Antibody mutations against a Rhodococcus opacus serine protease

Target, a serine protease from Rhodococcus opacus: MGLAVPINSTTRQIIAALVSAGRVRRAWLGIAGMQVPLPPKLQGRIGSKTGLQVAGVSPGSPAAEAGLRRGDIMVELDGKPIVTTTAVQRLMVEDAIDRQIEITVWRNGALVDVFARPRELAA

Starting antibody Fv, with heavy (HC) and light (LC) chains each numbered sequentially: VH: EVQLVQSGAEVKKPGASVKVSCKASGYTITFYGMHWVRQAPGQGLEWIGGILPGFETTYYRRKFQGRVTMTADTSTSTVYMELSSLRSEDTAVYYCARMPYDWFSLKFYFDYWGQGTLVTVSS VL: DVQVTQSPSSLSASVGDRVTITCRSSQSLYSSDGNNSLSWYLHKPGKAPQLLIYDVSSRASGVPDRFSGSGSGTDFTLTISSLQPEDFATYYCLQAYFSTATFGQGTKVEIK

Here is the predicted structure of the unmutated complex.
Amino acid sequence: MGLAVPINSTTRQIIAALVSAGRVRRAWLGIAGMQVPLPPKLQGRIGSKTGLQVAGVSPGSPAAEAGLRRGDIMVELDGKPIVTTTAVQRLMVEDAIDRQIEITVWRNGALVDVFARPRELAA
Amino acid sequence: EVQLVQSGAEVKKPGASVKVSCKASGYTITFYGMHWVRQAPGQGLEWIGGILPGFETTYYRRKFQGRVTMTADTSTSTVYMELSSLRSEDTAVYYCARMPYDWFSLKFYFDYWGQGTLVTVSS
Amino acid sequence: DVQVTQSPSSLSASVGDRVTITCRSSQSLYSSDGNNSLSWYLHKPGKAPQLLIYDVSSRASGVPDRFSGSGSGTDFTLTISSLQPEDFATYYCLQAYFSTATFGQGTKVEIK
Repeated sequence: MGLAVPINSTTRQIIAALVSAGRVRRAWLGIAGMQVPLPPKLQGRIGSKTGLQVAGVSPGSPAAEAGLRRGDIMVELDGKPIVTTTAVQRLMVEDAIDRQIEITVWRNGALVDVFARPRELAA
Repeated sequence: EVQLVQSGAEVKKPGASVKVSCKASGYTITFYGMHWVRQAPGQGLEWIGGILPGFETTYYRRKFQGRVTMTADTSTSTVYMELSSLRSEDTAVYYCARMPYDWFSLKFYFDYWGQGTLVTVSS
Repeated sequence: DVQVTQSPSSLSASVGDRVTITCRSSQSLYSSDGNNSLSWYLHKPGKAPQLLIYDVSSRASGVPDRFSGSGSGTDFTLTISSLQPEDFATYYCLQAYFSTATFGQGTKVEIK
């Protein structure tokens, strides 16, 4: 069961409280990101003008184990283009927990595929 | 209520280091970024860098790369900025500032600020 | 590196005046969330900076509605519709791009 509300700092604290209370199960990758424009060359190949830059990777997280790196620009996750943070949030629901998910990133001038297995988001 | 309380004023000689603390209360520091901004006398605001404690990740403005270090102690909810090889032009008021972010996206603005710490570098 | 230029550098105004401050960057801001990484701050001597506007046009909590933000691409504007005595301060824009941030040089708003 996923929440349909926008995720911001206040909403994130509310979701964390619901997870802590055992009311909602969410998947967790362990990244922080920022929406960025894609290089023009890549925009045509991906069909999107933006991607999600990985600004941080939590040590020991599913993202770390999958080999995501700071500086990667995520362009697809589980077959869906990553245009907004909302798109990622919608994919990080209960049925993503422990499922292998393909992530495509732009890294050092090339597209790279990695495979992550999200864990349940802990309070 | 969110509060950021910084350590007191410091006087340093050129070549020394300074470590300024920022103790956060009213929220969980692993869900937010903490940034440092300074203002030298007669100058505007200058961004130095930031830390994402929940991701053990730092990023620094290139000008400061190599002489700034930011750390966090989640058990005391305190973030530190250490600036080494001090010069007279490092004389400034140093502010910590909180950055909200979604679980997957940085929201690069500073909603709460510390009171500032004057660092004076003089011979 | 992103270059961010505010104009004017200073201005003199009276209580009740409409004030407009501009912020221009060397890089186009883009966000498919509908938000840009540009924010505005008020700063008075001896005080910490205060967030006024985030995501181009969103007012921070507790900020009066006389403050508004607008703009897109490389050009952004802060407007104070009717200047009040407490609004005499220095104003800064902040632009973020690729995990770095740059403040404009500031605009000092002085009493005429």

All structures and outcomes here are computed predictions, so real binding may differ.

Design 1. Problem: LC Phe98, in CDR-L3, has no reliable contacts because the starting antibody cannot be placed confidently on the target. Is LC Phe98→Glu likely to reinforce the interaction? Solution: No, it likely stays much as it is. Trading an aromatic ring for a charge leaves the placement uncertain, and the start is kept.

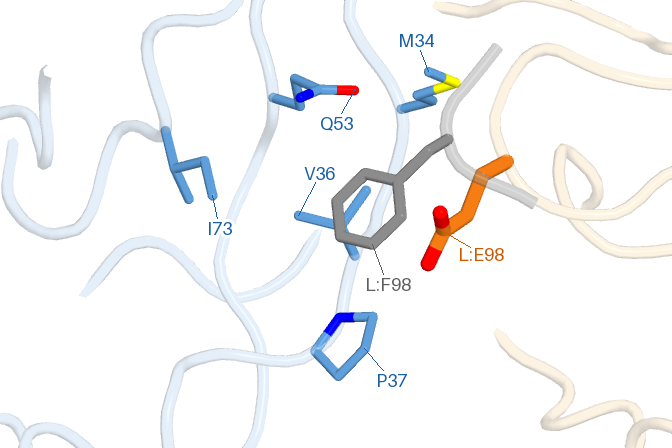
LC Phe98→Glu, with the old side chain gray, the new one orange, and target residues including Met34, Val36 and Pro37 blue. Dashes in these pictures mark polar contacts in a single prediction; a bond that most other predictions lack is treated as absent in the text.

Design 2. Problem: HC Phe55→Tyr adds a hydroxyl in CDR-H2, and LC Phe98→Gly removes a ring. Neither original residue has dependable contacts. Is predicted binding enhanced? Solution: No, it is diminished, and both mutations are dropped. With the placement still unsettled, contacts cannot explain why.

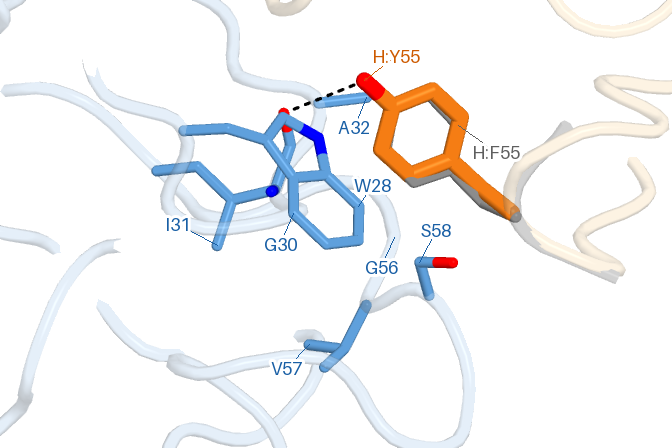
HC Phe55→Tyr with target Ile31, Ala32 and Val57.

Design 3. Problem: HC Trp103, in CDR-H3, also lacks reliable contacts. Is the HC Trp103→Glu variant predicted to bind worse than the start? Solution: No, it is far better and becomes the best design so far. HC Glu103 forms backbone-to-backbone hydrogen bonds with target Ile7 and Gly33. These do not involve its side chain, but a slender, polar glutamate may let the loop settle where a bulky indole cannot.

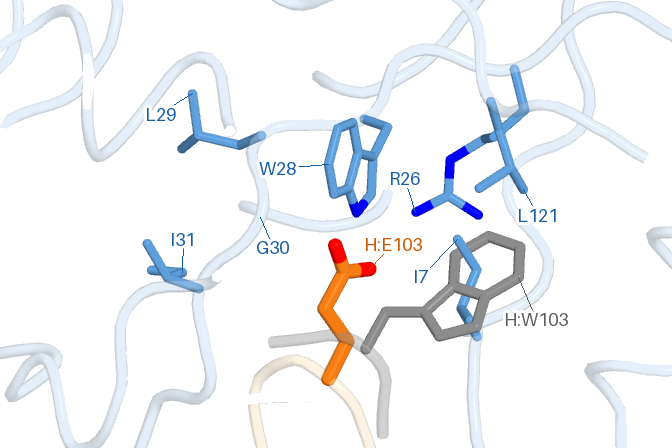
HC Trp103→Glu with target Ile7, Leu29, Gly30 and Ile31.

Design 4. Problem: HC Leu106, in CDR-H3, pairs its backbone with target Gly33 and rests against Met34. Would HC Leu106→Lys strengthen the modelled grip? Solution: No, it weakens it greatly, so leucine stays. The antibody no longer finds a definite position, perhaps because a charged amine is costly to bury beside methionine.

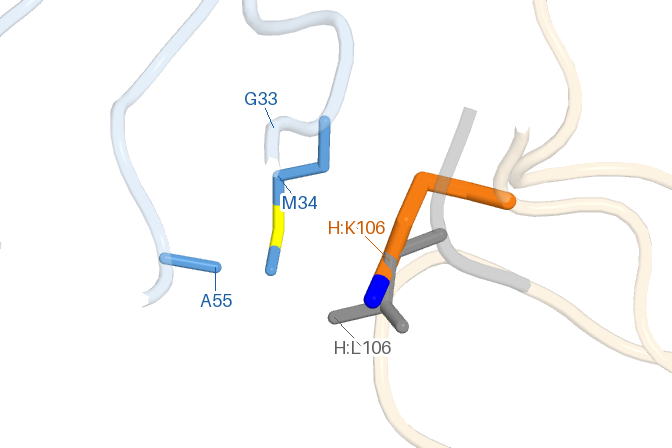
HC Leu106→Lys with target Gly33, Met34 and Ala55.

Design 5. Problem: HC Phe31, in CDR-H1, touches target Arg12 and hydrogen-bonds through its backbone to Ser9. HC Phe55 lies against target Ile31, Ala32 and Gly56 through Ser58. After HC Phe31→Arg and HC Phe55→Tyr, how well is the antibody expected to bind? Solution: Probably better than before, and both are carried forward. HC Arg31 meets target Leu121 and bonds to the Ala122 backbone. HC Tyr55 keeps the ring's contacts, adds target Gly30 and bonds to the Ile31 backbone, while LC Ser32 gains a bond to target Gln35. The new hydrogen bonds may help, but neither mutation can be credited alone.

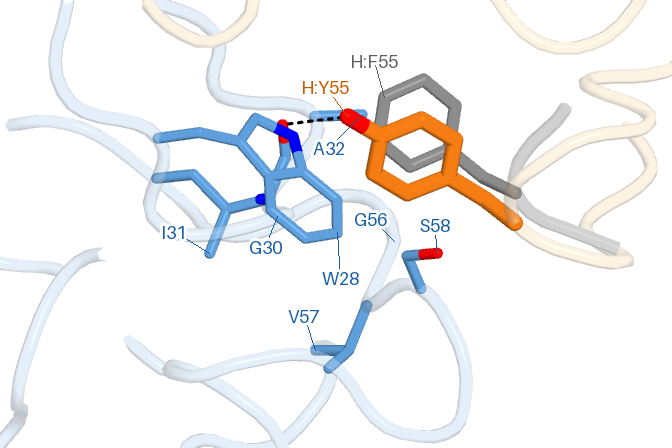
HC Phe55→Tyr with target Gly30, Ile31, Ala32 and Ser58.

Design 6. Problem: HC Phe104, in CDR-H3, nestles among target Leu29, Ile31, Leu52, Val88, Gln89 and Met92. Is HC Phe104→Gly likely to reinforce the interaction? Solution: No, it likely undermines it severely and is discarded. Glycine only grazes the site. Although HC Thr57 and Tyr101 gain contacts, HC Tyr55, Glu103 and Ser105 each lose a hydrogen bond. Emptying this largely hydrophobic pocket probably unsettles the neighbouring loops.

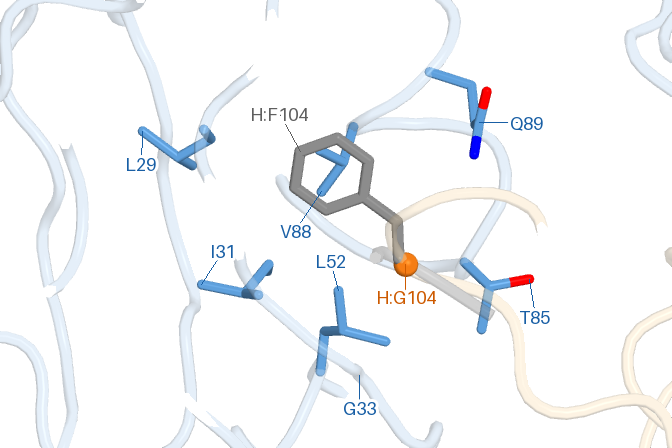
HC Phe104→Gly with target Leu29, Ile31, Leu52 and Val88.

Design 7. Problem: HC Ser105, in CDR-H3, pairs backbones with target Gly33, and LC Tyr30, in CDR-L1, leans on target Pro37 and Thr50. Do HC Ser105→Gly and LC Tyr30→Leu enhance predicted binding? Solution: No, it is sharply diminished, and neither is kept. HC Gly105 merely brushes target Thr85, and LC Leu30 makes no lasting contact. Added loop flexibility, lost aromatic packing or both could be responsible.

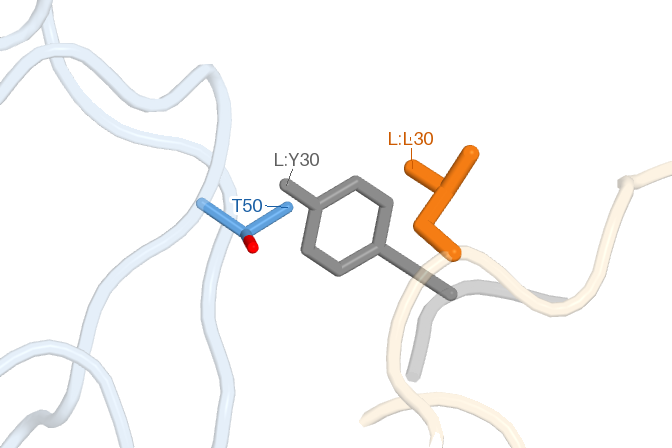
LC Tyr30→Leu with target Thr50, the old binder overlaid on the new pose.

Design 8. Problem: HC Glu103 now hydrogen-bonds to the backbone of target Leu29, Gly30 and Ile31, lies against Leu29 and Ile31, and pairs backbones with Gly33. Is the HC Glu103→Asp variant predicted to bind worse than the best design so far? Solution: Yes, far worse, so glutamate stays. No trustworthy binding arrangement remains. Aspartate keeps the charge but is one methylene shorter, suggesting that reach matters.

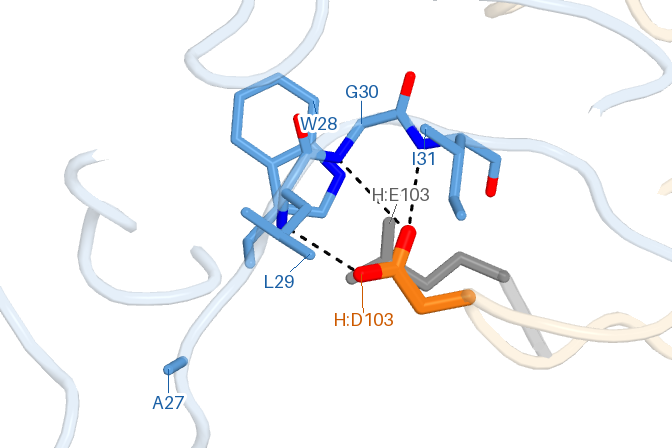
HC Glu103→Asp with target Ala27 through Ile31.

Design 9. Problem: HC Gly54, in CDR-H2, hydrogen-bonds through its backbone to target Ser58. Would HC Gly54→Tyr strengthen the modelled grip? Solution: No, it weakens it greatly, and glycine is retained. Tyrosine contacts target Trp28 and Ser58, but the hydrogen bond disappears. The loop may need glycine's small size or unusual backbone angles.

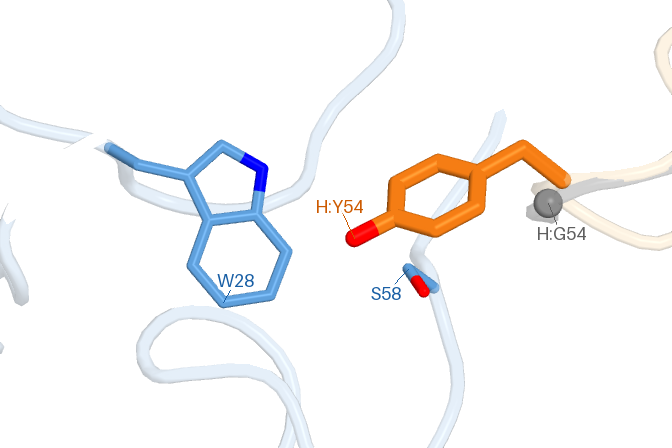
HC Gly54→Tyr with target Trp28 and Ser58.

Design 10. Problem: HC Thr57, in CDR-H2, skims target Ala55 through Val57 and Arg70, while LC Ser32, in CDR-L1, hydrogen-bonds to target Gln35. After HC Thr57→Val and LC Ser32→Met, how well is the antibody expected to bind? Solution: Probably about as well as before, and neither is adopted. HC Val57 remains in light contact, and LC Met32 has no stable partner. HC Glu56 and LC Phe98 also let go of target Pro59 and Pro37, respectively. The lost contacts may contribute little.

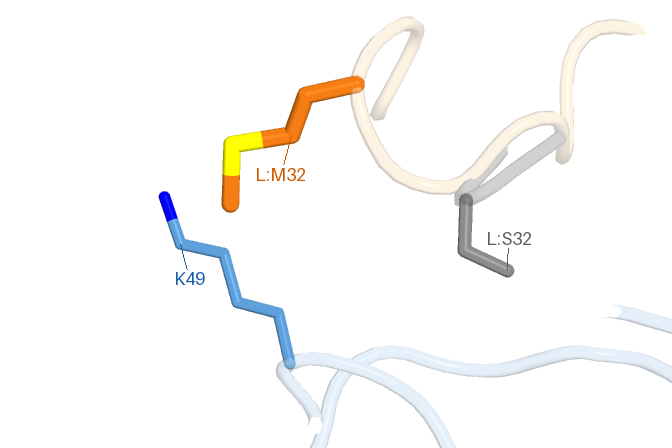
LC Ser32→Met with target Lys49, the old binder overlaid on the new pose.

Design 11. Problem: HC Tyr55 covers target Gly30 through Ala32 and Gly56 through Ser58, bonding to the Ile31 backbone. In the same loop, the HC Thr58 backbone bonds to target Arg70. Are HC Tyr55→Arg and HC Thr58→Ile likely to reinforce the interaction? Solution: No, they likely undermine it severely, and both are dropped. The antibody's position becomes uncertain. Flexible, charged arginine may replace a ring poorly, or isoleucine may disturb the loop; their effects cannot be separated.

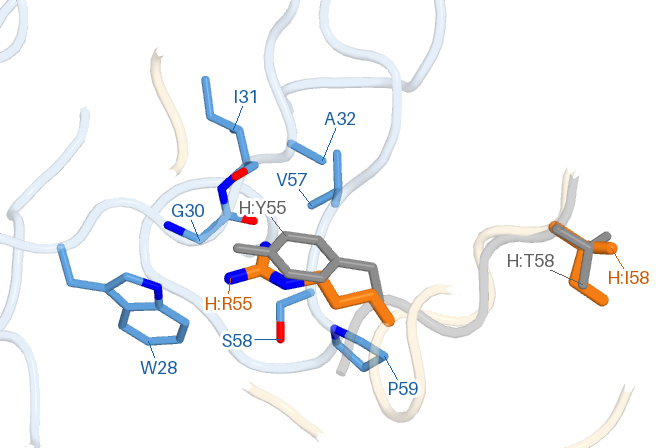
HC Tyr55→Arg and HC Thr58→Ile overlaid on the earlier design's pose, with target Ile31, Val57 and Ser58.

Design 12. Problem: HC Glu103 holds the backbone of target Leu29 through Ile31. Is predicted binding enhanced by HC Glu103→Ala? Solution: No, it is greatly diminished, so glutamate remains. The complex cannot be modelled with confidence, plausibly because a methyl group cannot replace the carboxylate's hydrogen bonds.

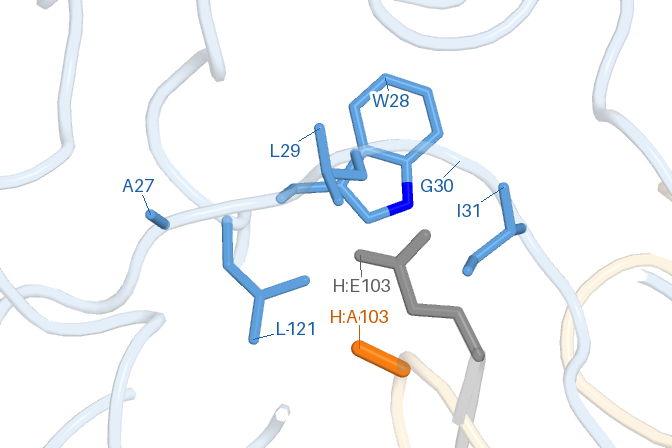
HC Glu103→Ala with target Ala27 through Ile31 and Leu121.

Design 13. Problem: HC Phe104 fills the pocket that includes target Leu29, Leu52 and Met92. Is the HC Phe104→Ile variant predicted to bind worse than the best design so far? Solution: Yes, much worse, and phenylalanine stays. Isoleucine contacts target Ile31, Thr85 and Val88 and pairs backbones with Gly33, but misses Leu29, Leu52 and Met92. HC Asp102 gains a salt bridge to target Arg12, while HC Glu103 loses its bonds to target Leu29 and Gly30. Hydrophobicity without the ring's size and shape seems insufficient.

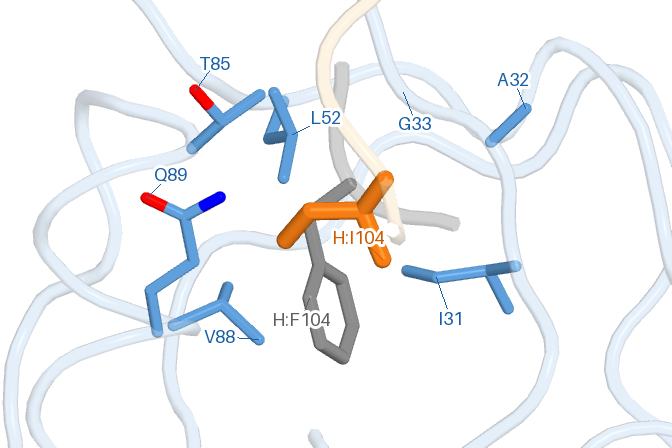
HC Phe104→Ile with target Ile31, Leu52, Thr85 and Val88.

Design 14. Problem: HC Glu103 bonds to target Leu29 through Ile31, and LC Tyr30 touches target Pro37 and Thr50. Would HC Glu103→Asp with LC Tyr30→Leu strengthen the modelled grip? Solution: No, the pair weakens it and is set aside. Both new residues make only glancing contact, and HC Tyr55 and Ser105 lose hydrogen bonds. Aspartate's short reach may again matter. Some packing appears elsewhere, but the contacts do not clearly explain why the loss is milder than with aspartate alone.

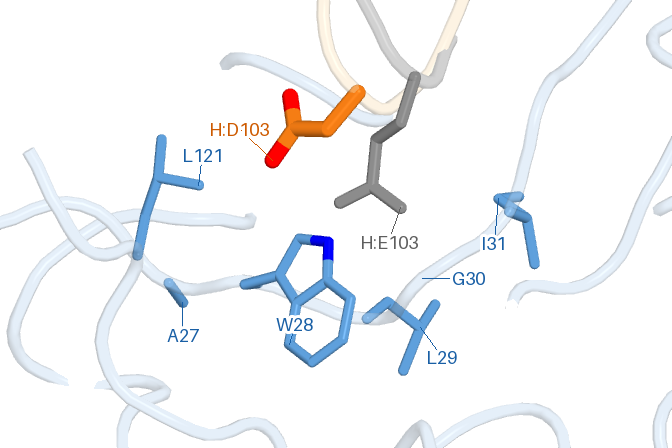
HC Glu103→Asp with target Ala27 through Ile31 and Leu121.

Design 15. Problem: HC Tyr55 spans the target strands around Ile31 and Val57, while LC Ser99, in CDR-L3, scarcely reaches target Met34. After HC Tyr55→His and LC Ser99→Phe, how well is the antibody expected to bind? Solution: Probably better than before, and both are kept. HC His55 preserves the bond to the target Ile31 backbone and most of the packing. LC Phe99 settles against target Met34, Gln53 and Ala55. HC Thr57 gains a bond to target Ala55, while HC Ser105 loses its bond to target Gly33. The added ring may bury more surface, though neither mutation is tested alone.

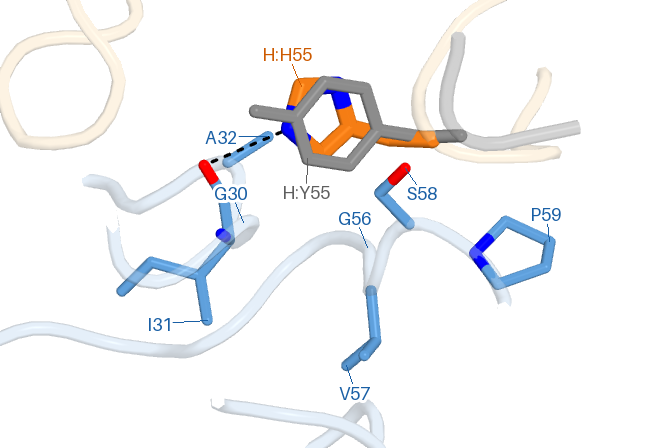
HC Tyr55→His with target Ile31, Ala32 and Gly56 through Ser58.

Design 16. Problem: LC Ala96, in CDR-L3, has no consistent contact with the target. Is LC Ala96→Gln likely to reinforce the interaction? Solution: Yes, reinforcement is predicted, and the mutation is kept. Glutamine only just reaches target Met34, too faint a contact to explain the gain.

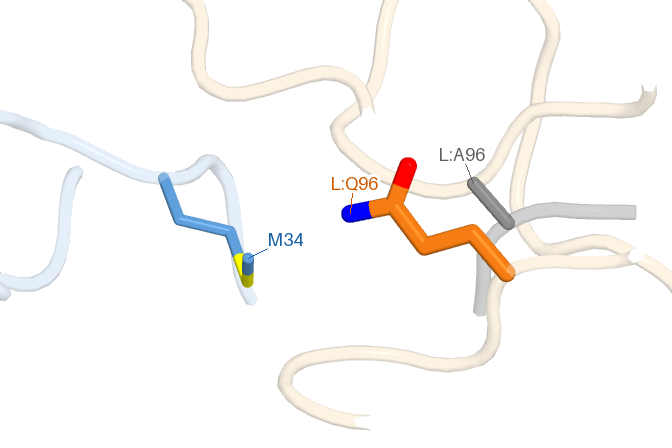
LC Ala96→Gln with target Met34.

Design 16 is the best overall and is predicted to bind far better than the start, with a confidently modelled interface. It carries HC Phe31→Arg, HC Phe55→His, HC Trp103→Glu, LC Ala96→Gln and LC Ser99→Phe.

Final sequence: VH: EVQLVQSGAEVKKPGASVKVSCKASGYTITRYGMHWVRQAPGQGLEWIGGILPGHETTYYRRKFQGRVTMTADTSTSTVYMELSSLRSEDTAVYYCARMPYDEFSLKFYFDYWGQGTLVTVSS VL: DVQVTQSPSSLSASVGDRVTITCRSSQSLYSSDGNNSLSWYLHKPGKAPQLLIYDVSSRASGVPDRFSGSGSGTDFTLTISSLQPEDFATYYCLQQYFFTATFGQGTKVEIK

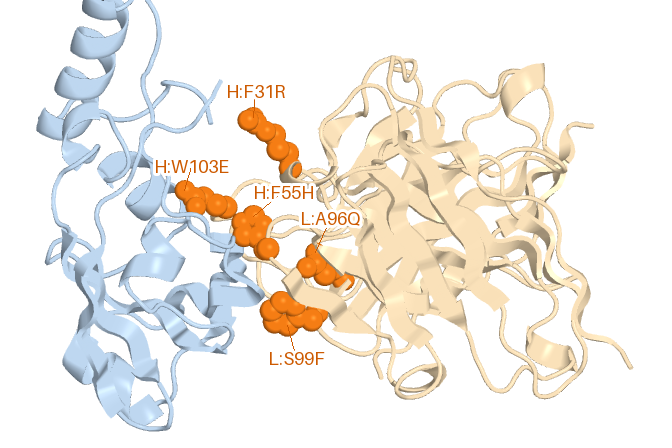
The whole final complex, with the target pale blue, the binder pale orange and side chains that differ from the start as orange spheres.

Against this target, the predictions favor a CDR-H3 that combines backbone recognition with hydrophobic packing. Glutamate at HC 103 reaches the backbone of target Leu29 through Ile31, and phenylalanine at HC 104 fills the adjacent pocket. Leucine at HC 106 covers target Met34 while pairing with Gly33.

In CDR-H2, they favor glycine at HC 54 and a hydrogen-bonding ring at HC 55. Glutamine is preferred to alanine at LC 96. Phenylalanine at LC 99 and arginine at HC 31 also appear in improved designs, although, as with HC 55, the evidence comes from paired mutations.

The predictions argue against a shorter or much bulkier side chain at HC 103, losing the ring at HC 104, lysine at HC 106 and bulk at HC 54. Less conclusively, they also disfavor arginine at HC 55 and glycine at HC 105.